# Tuning a nanobody against a DUF559 domain

The target is a DUF559 domain-containing protein from a Desulfurellales bacterium, and the sequence here may be just one domain of it. The binder is a 114-residue nanobody.

Target sequence: MNDKADHFAAAWRIWAPAGVLPPEREFRFHYARKWRFDFAWPSRSVAVEVEGNAWHVRGGGRHMRDEDLEKYNAAAMAGWRILRFSPGMLRRQPDVCVGYVLVTLGVTP

Starting nanobody: QVQLVESGGGLVQVGGSLRLSCVVSGSNFIIYSVGWYRQAPGKRREMVADISFIGETTYAGSVKGRFTISRDNAKKTSYLQMNNVKPEDTGVYYCRLTYDTAYWGQGTQVTVSS

The two are predicted to dock like this:
Amino acid sequence: MNDKADHFAAAWRIWAPAGVLPPEREFRFHYARKWRFDFAWPSRSVAVEVEGNAWHVRGGGRHMRDEDLEKYNAAAMAGWRILRFSPGMLRRQPDVCVGYVLVTLGVTP
Amino acid sequence: QVQLVESGGGLVQVGGSLRLSCVVSGSNFIIYSVGWYRQAPGKRREMVADISFIGETTYAGSVKGRFTISRDNAKKTSYLQMNNVKPEDTGVYYCRLTYDTAYWGQGTQVTVSS
Repeated sequence: MNDKADHFAAAWRIWAPAGVLPPEREFRFHYARKWRFDFAWPSRSVAVEVEGNAWHVRGGGRHMRDEDLEKYNAAAMAGWRILRFSPGMLRRQPDVCVGYVLVTLGVTP
Repeated sequence: QVQLVESGGGLVQVGGSLRLSCVVSGSNFIIYSVGWYRQAPGKRREMVADISFIGETTYAGSVKGRFTISRDNAKKTSYLQMNNVKPEDTGVYYCRLTYDTAYWGQGTQVTVSS
């Protein structure tokens, strides 16, 4: 369980309007690689990544960065629009974070 | 259906302060930009202030430094704080929501007297 992603799930429960399709969690988007999005709306090719663990800087540096770049390039080539939030953004302005997603999904009243 | 209700208008003396509110119902509010506009008798409706869904603000030159727009997404409300008001601030004040189409309130009268 990615507890940083739980911050987004909580923000979504509070701020998303009724009737908007909920995201799928831990969505595998690639036919061969084990890459996942923390959250996805596959019918709209929109995804959310909560960046805290993805950009972890423990010992040794940032070599996950190359695989992360490959993942995000593959997602872009497949037409995904990926929104990235930090736990801090989700804590300070959960409503704004959900707003970014809703605008990207094209939600109307 | 989306509805906007302005309140807080009234009489205010030159140099005084007034706070307008725009309460929104029937929408998810958080995706909208909110604008405040005003119309004096015989004049065109003009933009006063705007706040985007992420909180970025824009002001007409005539009110910059005197008026402050804000929003409270939990209350689905925008505020226009009017300080150091001048006679030219007299008019009907409208809030406007914008995303794909524009929605307007019915307006609230502000009258600045000496």

The target site includes W15 and a helical stretch from D95 to V103, along with loop residues P17, Q93 and the V107–P109 tail. Numbering is sequential along each chain, with no antibody scheme, and substitutions always refer to the nanobody.

All structures and binding outcomes here are computed, not measured. Each mutant is built on the best design so far, the current lead. We begin with the starting nanobody, which has no reliable predicted pose.

## 1. F53W and Y99E

F53 sits in CDR2 and Y99 in CDR3, neither with contacts we can assign. Would this mutant be preferred over the current lead?

No, the lead is predicted to bind better, and it stays. The mutant also lacks a reliable pose, so contacts cannot explain the difference.

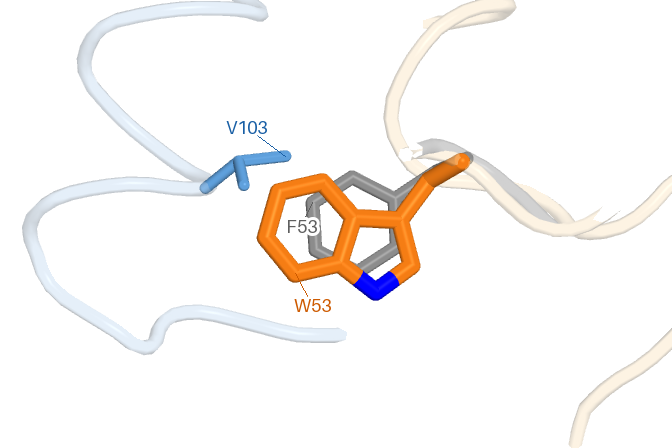
F53W near target V103, with the old binder laid onto the new pose; close-ups show old side chains in gray, new ones in orange and target residues in blue. These views use one predicted model apiece and draw its polar contacts as dashes; the text goes by what most predictions agree on, which may be fewer bonds.

## 2. N28L, G55L and A102D

These positions lie in CDR1, CDR2 and CDR3 respectively, again without known contacts. Do the substitutions help or hurt?

They help predicted binding greatly, and all three carry forward. A credible pose appears, with L28 against target P17 and L55 against target V96, while D102 makes no consistent contact. The leucines plausibly supply nonpolar anchors, though this mutant cannot divide the credit.

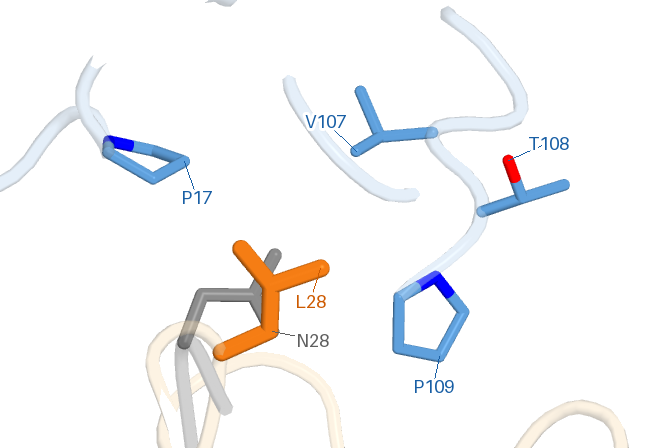
N28L beside target P17, V107, T108 and P109.

## 3. T98S and Y99F

In CDR3, T98 has no regular target contact. Y99 rests on target V103 and P109 and hydrogen-bonds to the backbone of target V107. Is there a binding penalty for changing both?

Yes, a large predicted one, and the pose becomes uncertain. Phenylalanine lacks tyrosine's hydroxyl, making the hydrogen bond a suspect, but T98S could also contribute.

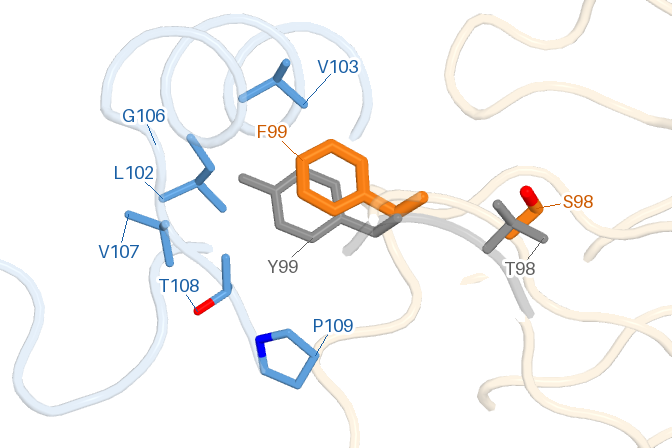
Y99F and T98S with target V103, V107 and P109.

## 4. L28V, Y32L and I54V

CDR1's L28 and Y32 touch target P17 and P109 respectively, while CDR2's I54 lies against target V96 and Y100. Would this mutant engage the target better than the current lead?

No, the lead is favored by a wide predicted margin. No dependable pose remains. Shrinking three contacting side chains together may remove too much packing, but none can be singled out.

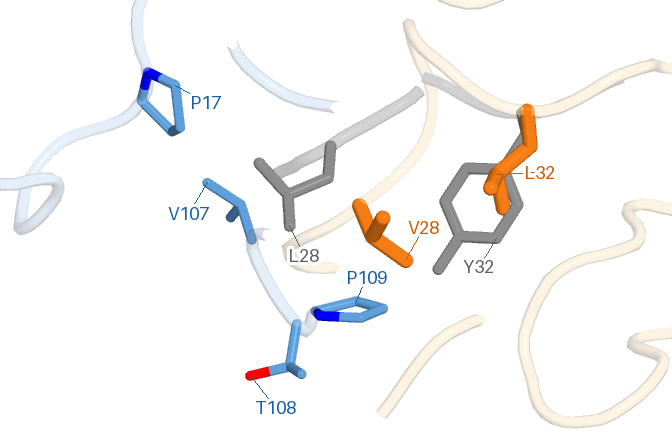
L28V and Y32L near target P17 and P109, with the mutant laid onto the earlier pose.

## 5. Y99F

This time only Y99 changes, the residue touching target V103, P109 and the V107 backbone. Does removing its hydroxyl help or hurt?

It hurts badly in the prediction, leaving no trustworthy pose. Y99F is therefore enough to upset this lead without T98S. The lost hydrogen bond may be responsible, or the position may simply prefer a polar tip in this setting.

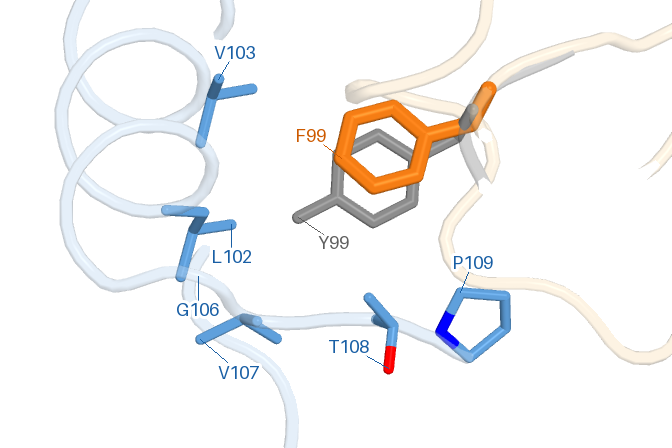
Y99F alongside target V103, V107 and P109.

## 6. Y99Q

Glutamine replaces the same tyrosine, trading the ring that meets target V103 and P109 for a flexible amide. Does that carry a binding penalty?

None is predicted, and no bonus either, so Y99 stays. Q99 only grazes target V103, V107 and T108, and nanobody D100 loses contact with target P109. Since glutamine manages without the backbone hydrogen bond, polarity may matter more here than that particular bond.

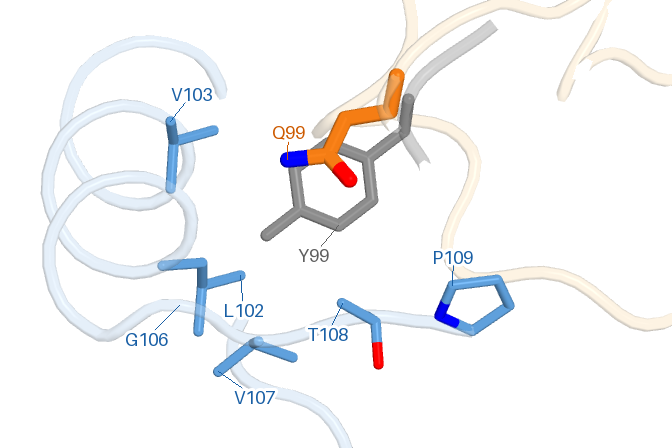
Y99Q with target V103, V107, T108 and P109.

## 7. Y32R

Y32 in CDR1 leans on target P109. Would arginine be preferred there?

No, the current lead is expected to bind far better. The mutant has no convincing pose. A long, charged side chain is probably a poor partner for proline's nonpolar ring.

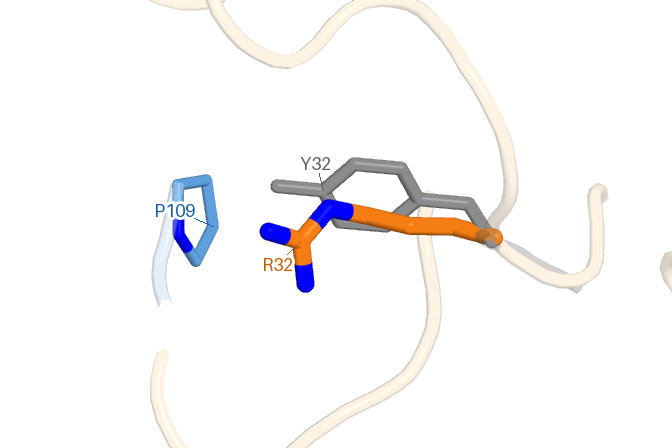
Y32R near target P109, with the mutant laid onto the earlier pose.

## 8. Y32V

The same tyrosine against target P109 now becomes a small, branched valine. Does this help or hurt?

It helps predicted binding, and Y32V joins the lead. V32 keeps the proline contact, while neighboring I31 gains contacts with target G99, V107 and P109. Nanobody F53 loses target Y100, and Y99 loses both target V103 and its hydrogen bond. A compact nonpolar residue may let CDR1 settle closer, outweighing those losses.

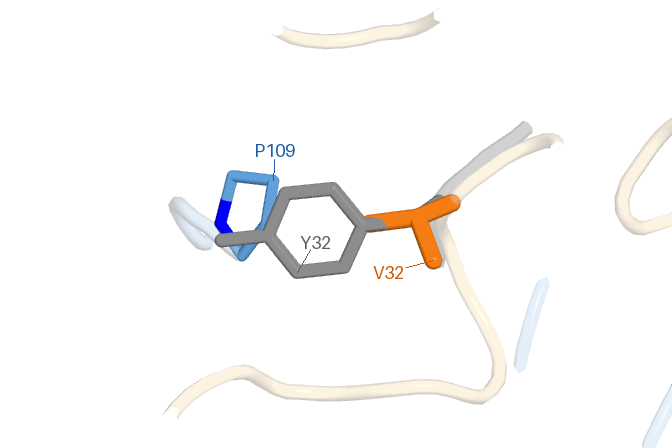
Y32V next to target P109.

## 9. S27G, L28I and L55G

In CDR1, S27 brushes target P109, and L28 now touches both P17 and P109. CDR2's L55 covers target V96. Is there a cost to changing all three?

Yes, a predicted penalty. G27 still skims P109, but I28 holds only P17 and G55 makes no lasting contact. Elsewhere, I30 reaches target V98, F53 regains target Y100 and Y99 recovers its hydrogen bond. The packing lost at 28 and 55 likely outweighs these gains.

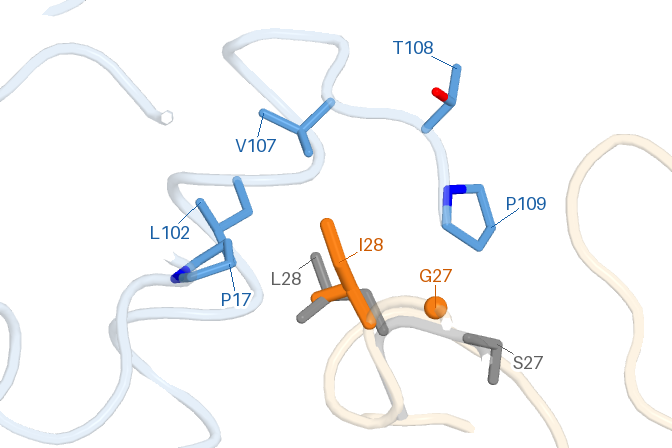
L28I and S27G with target P17 and P109.

## 10. L28I

Here L28, spanning target P17 and P109, changes alone to its isomer. Would the isoleucine mutant be preferred?

No, the current lead binds better in the model. I28 touches both prolines and Y99 regains its hydrogen bond, while I31 picks up target T108 but loses target G99. Branching nearer the backbone may nudge CDR1 off its best fit against the helix.

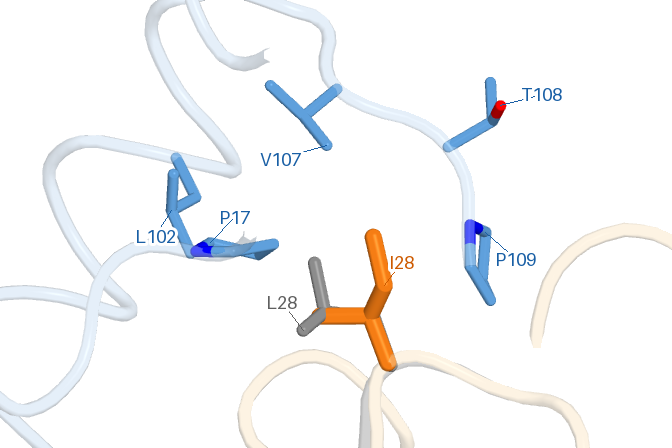
L28I with target P17, T108 and P109.

## 11. I31Y

CDR1's I31 nestles among target G99, L102, V103, V107 and P109. Does tyrosine help or hurt?

It hurts predicted binding severely, and no reliable pose survives. Target G99 has no side chain, leaving a hollow among nonpolar neighbors that seems to suit isoleucine. A long aromatic ring with a hydroxyl probably cannot fit.

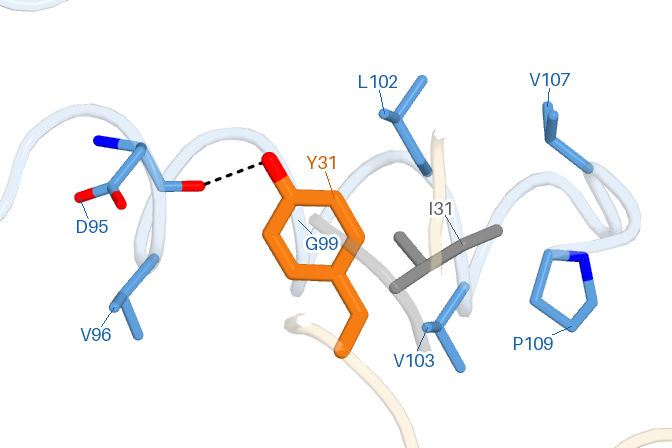
I31Y among target G99, L102, V103, V107 and P109.

## 12. L28N, T98R and Y99F

L28 contacts both target prolines, T98 has no stable partner, and Y99 now rests only on target P109. Any binding penalty from this trio?

Yes, the prediction is weaker. N28 keeps both prolines and hydrogen-bonds to the target T108 backbone, R98 finds no steady partner, and F99 stays on P109. The contacts do not clearly explain the decline, though burying a polar amide could be costly. The pose survives Y99F here, so that substitution's effect apparently depends on its surroundings.

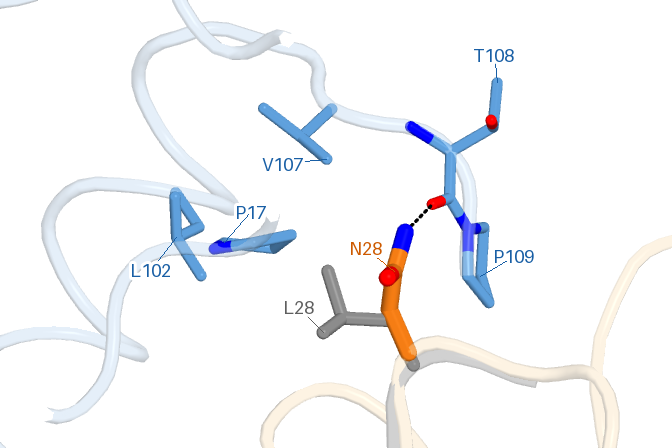
L28N near target P17, T108 and P109.

## 13. F53L

F53 in CDR2 lies over target G99 and V103. Would leucine engage the target better?

No, the current lead is predicted to be far stronger. L53 makes only glancing contact with target V96, G99, Y100 and V103. L28 gains target V107, and I31 again trades target G99 for T108. A broad, flat ring probably covers the helix at its glycine in a way leucine cannot.

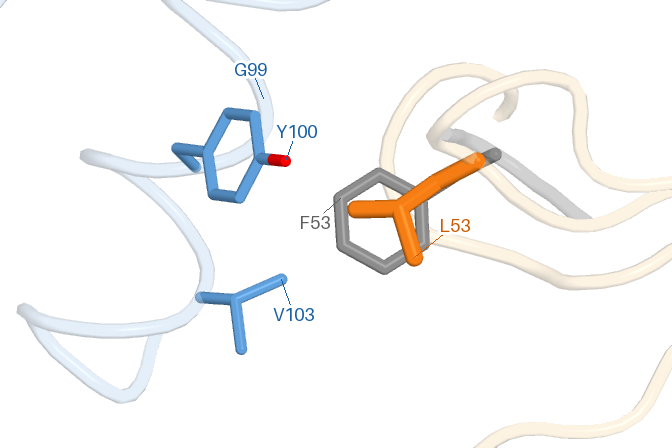
F53L facing target G99, Y100 and V103.

## 14. S27D and L55Y

S27 lightly touches target P109, and L55 sits on target V96. Do aspartate and tyrosine help or hurt?

Together they hurt computed binding. Y55 keeps V96 and hydrogen-bonds to target D95, while D27 just grazes target P17. L28 gains target V107 and T108, and I30 gains V98. However, I31 loses target V107, and both I31 and V32 lose P109. That shift in CDR1 may cost more than the new bond returns.

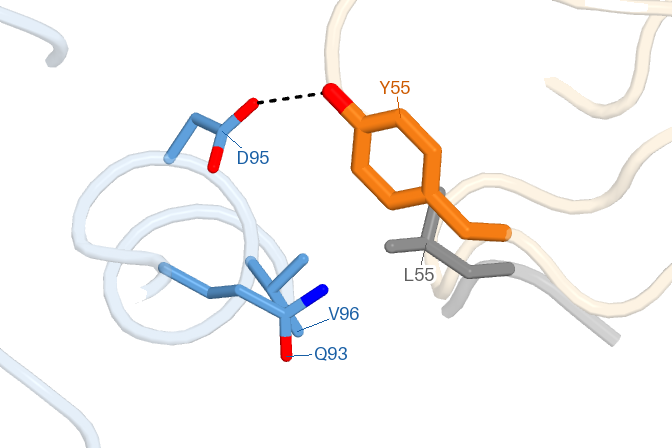
L55Y beside target Q93, D95 and V96.

## 15. S27K and L28T

S27 sits at the edge of target P109, while L28 bridges it and target P17. Is there a penalty for lysine and threonine here?

Yes, a steep predicted penalty, with no well-defined pose. Adding a charge and a shorter, more polar side chain likely suits these prolines poorly, although the two effects cannot be separated.

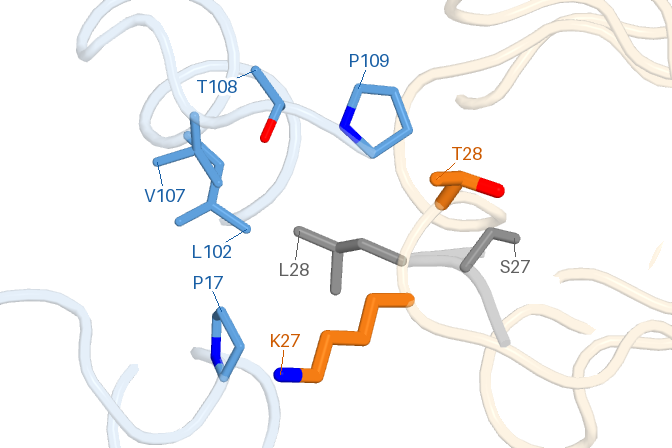
L28T and S27K near target P17 and P109, with the mutant laid onto the earlier pose.

## 16. S27L and D100S

S27 has only its light contact with target P109, and nanobody D100 in CDR3 has no consistent partner. Would this mutant be preferred over the current lead?

Yes, it is predicted to bind better, and both substitutions carry forward. L27 packs against P109, while S100 remains without a steady contact. Extra nonpolar cover for the proline is the visible explanation, but removing aspartate's charge may also contribute.

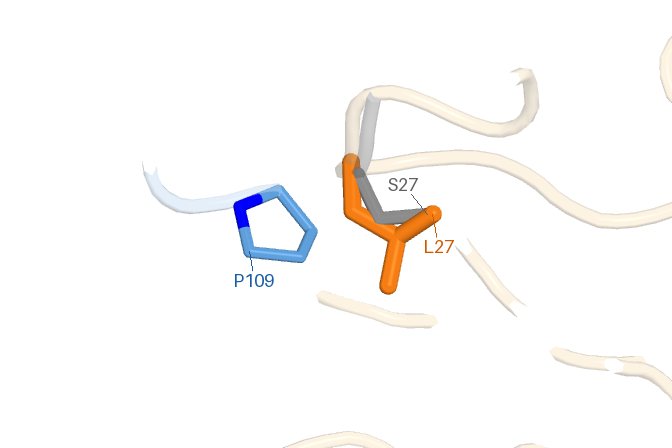
S27L next to target P109.

## 17. L27N and I31T

L27 rests on target P109, and I31 fills the space among target G99, L102, V103, V107 and P109. Do these polar replacements help or hurt?

They hurt greatly in the model, which no longer settles on a pose. Threonine keeps isoleucine's branching but is smaller and carries a hydroxyl, so it probably fills the hollow poorly. L27N may share the blame.

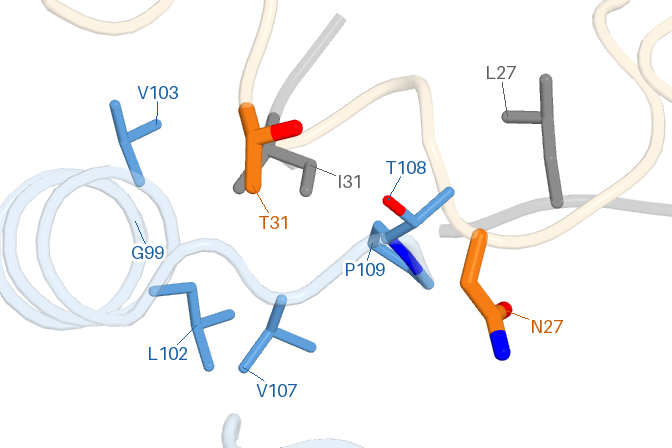
I31T and L27N with target G99, L102, V103, V107 and P109.

## 18. L27P, I30S and I31S

In CDR1, L27 meets target P109, I30 meets target W15 and L102, and I31 occupies its hollow beside target G99. Any binding penalty from replacing them?

Yes, a heavy one is predicted, and the pose is again unreliable. The serines remove much of the loop's nonpolar surface, and proline may constrain its backbone. Any of the three could contribute.

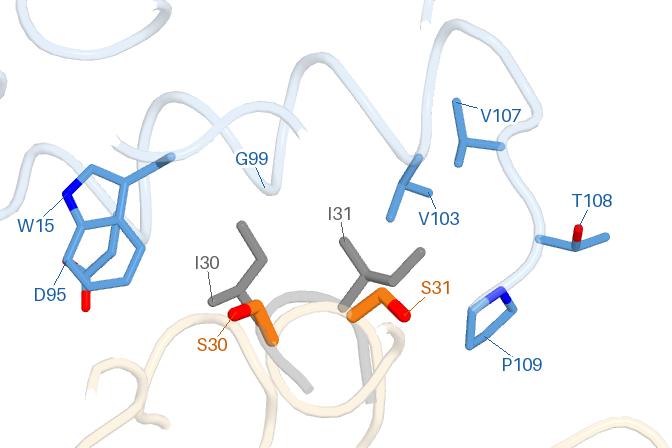
I31S and I30S near target W15, G99, V103 and P109, with the mutant laid onto the earlier pose.

## What this target wants

The best design overall is mutant 16, carrying S27L, N28L, Y32V, G55L, D100S and A102D. It has a confident modelled interface and is predicted to bind far better than the start.

Final nanobody: QVQLVESGGGLVQVGGSLRLSCVVSGLLFIIVSVGWYRQAPGKRREMVADISFILETTYAGSVKGRFTISRDNAKKTSYLQMNNVKPEDTGVYYCRLTYSTDYWGQGTQVTVSS

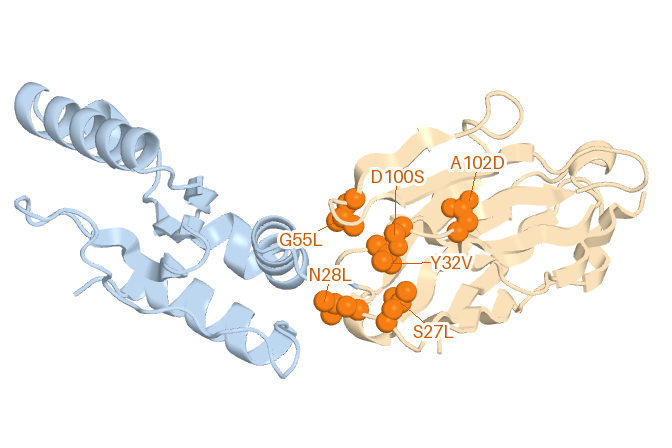
The final complex, with the target in pale blue, the binder in pale orange and side chains that differ from the start as orange spheres.

The predictions favor a largely nonpolar CDR1. I31 is central, filling the hollow around target G99, L102, V103, V107 and P109. L28 spans target P17 and P109 and is preferred to isoleucine. Compact V32 and L27 also cover P109, while I30 meets target W15 and L102.

Along the helix, they favor aromatic F53 over target G99 and V103, with I54 against target V96 and Y100 and L55 on V96. The preferences at 27, 30, 54 and 55 are less certain, since those positions only changed in combination. Framework N73, never varied, touches target W15 and hydrogen-bonds to target D95. CDR3 contributes Y99 against target P109, and glutamine did about as well there in an earlier lead.

The predictions argue against tyrosine at 31, arginine at 32, leucine at 53 and, at least in some settings, phenylalanine at 99. Combinations that make CDR1's nonpolar contacts polar also fare poorly. Several mutants gain a hydrogen bond yet lose predicted binding, so snug nonpolar packing appears to be what this site rewards most.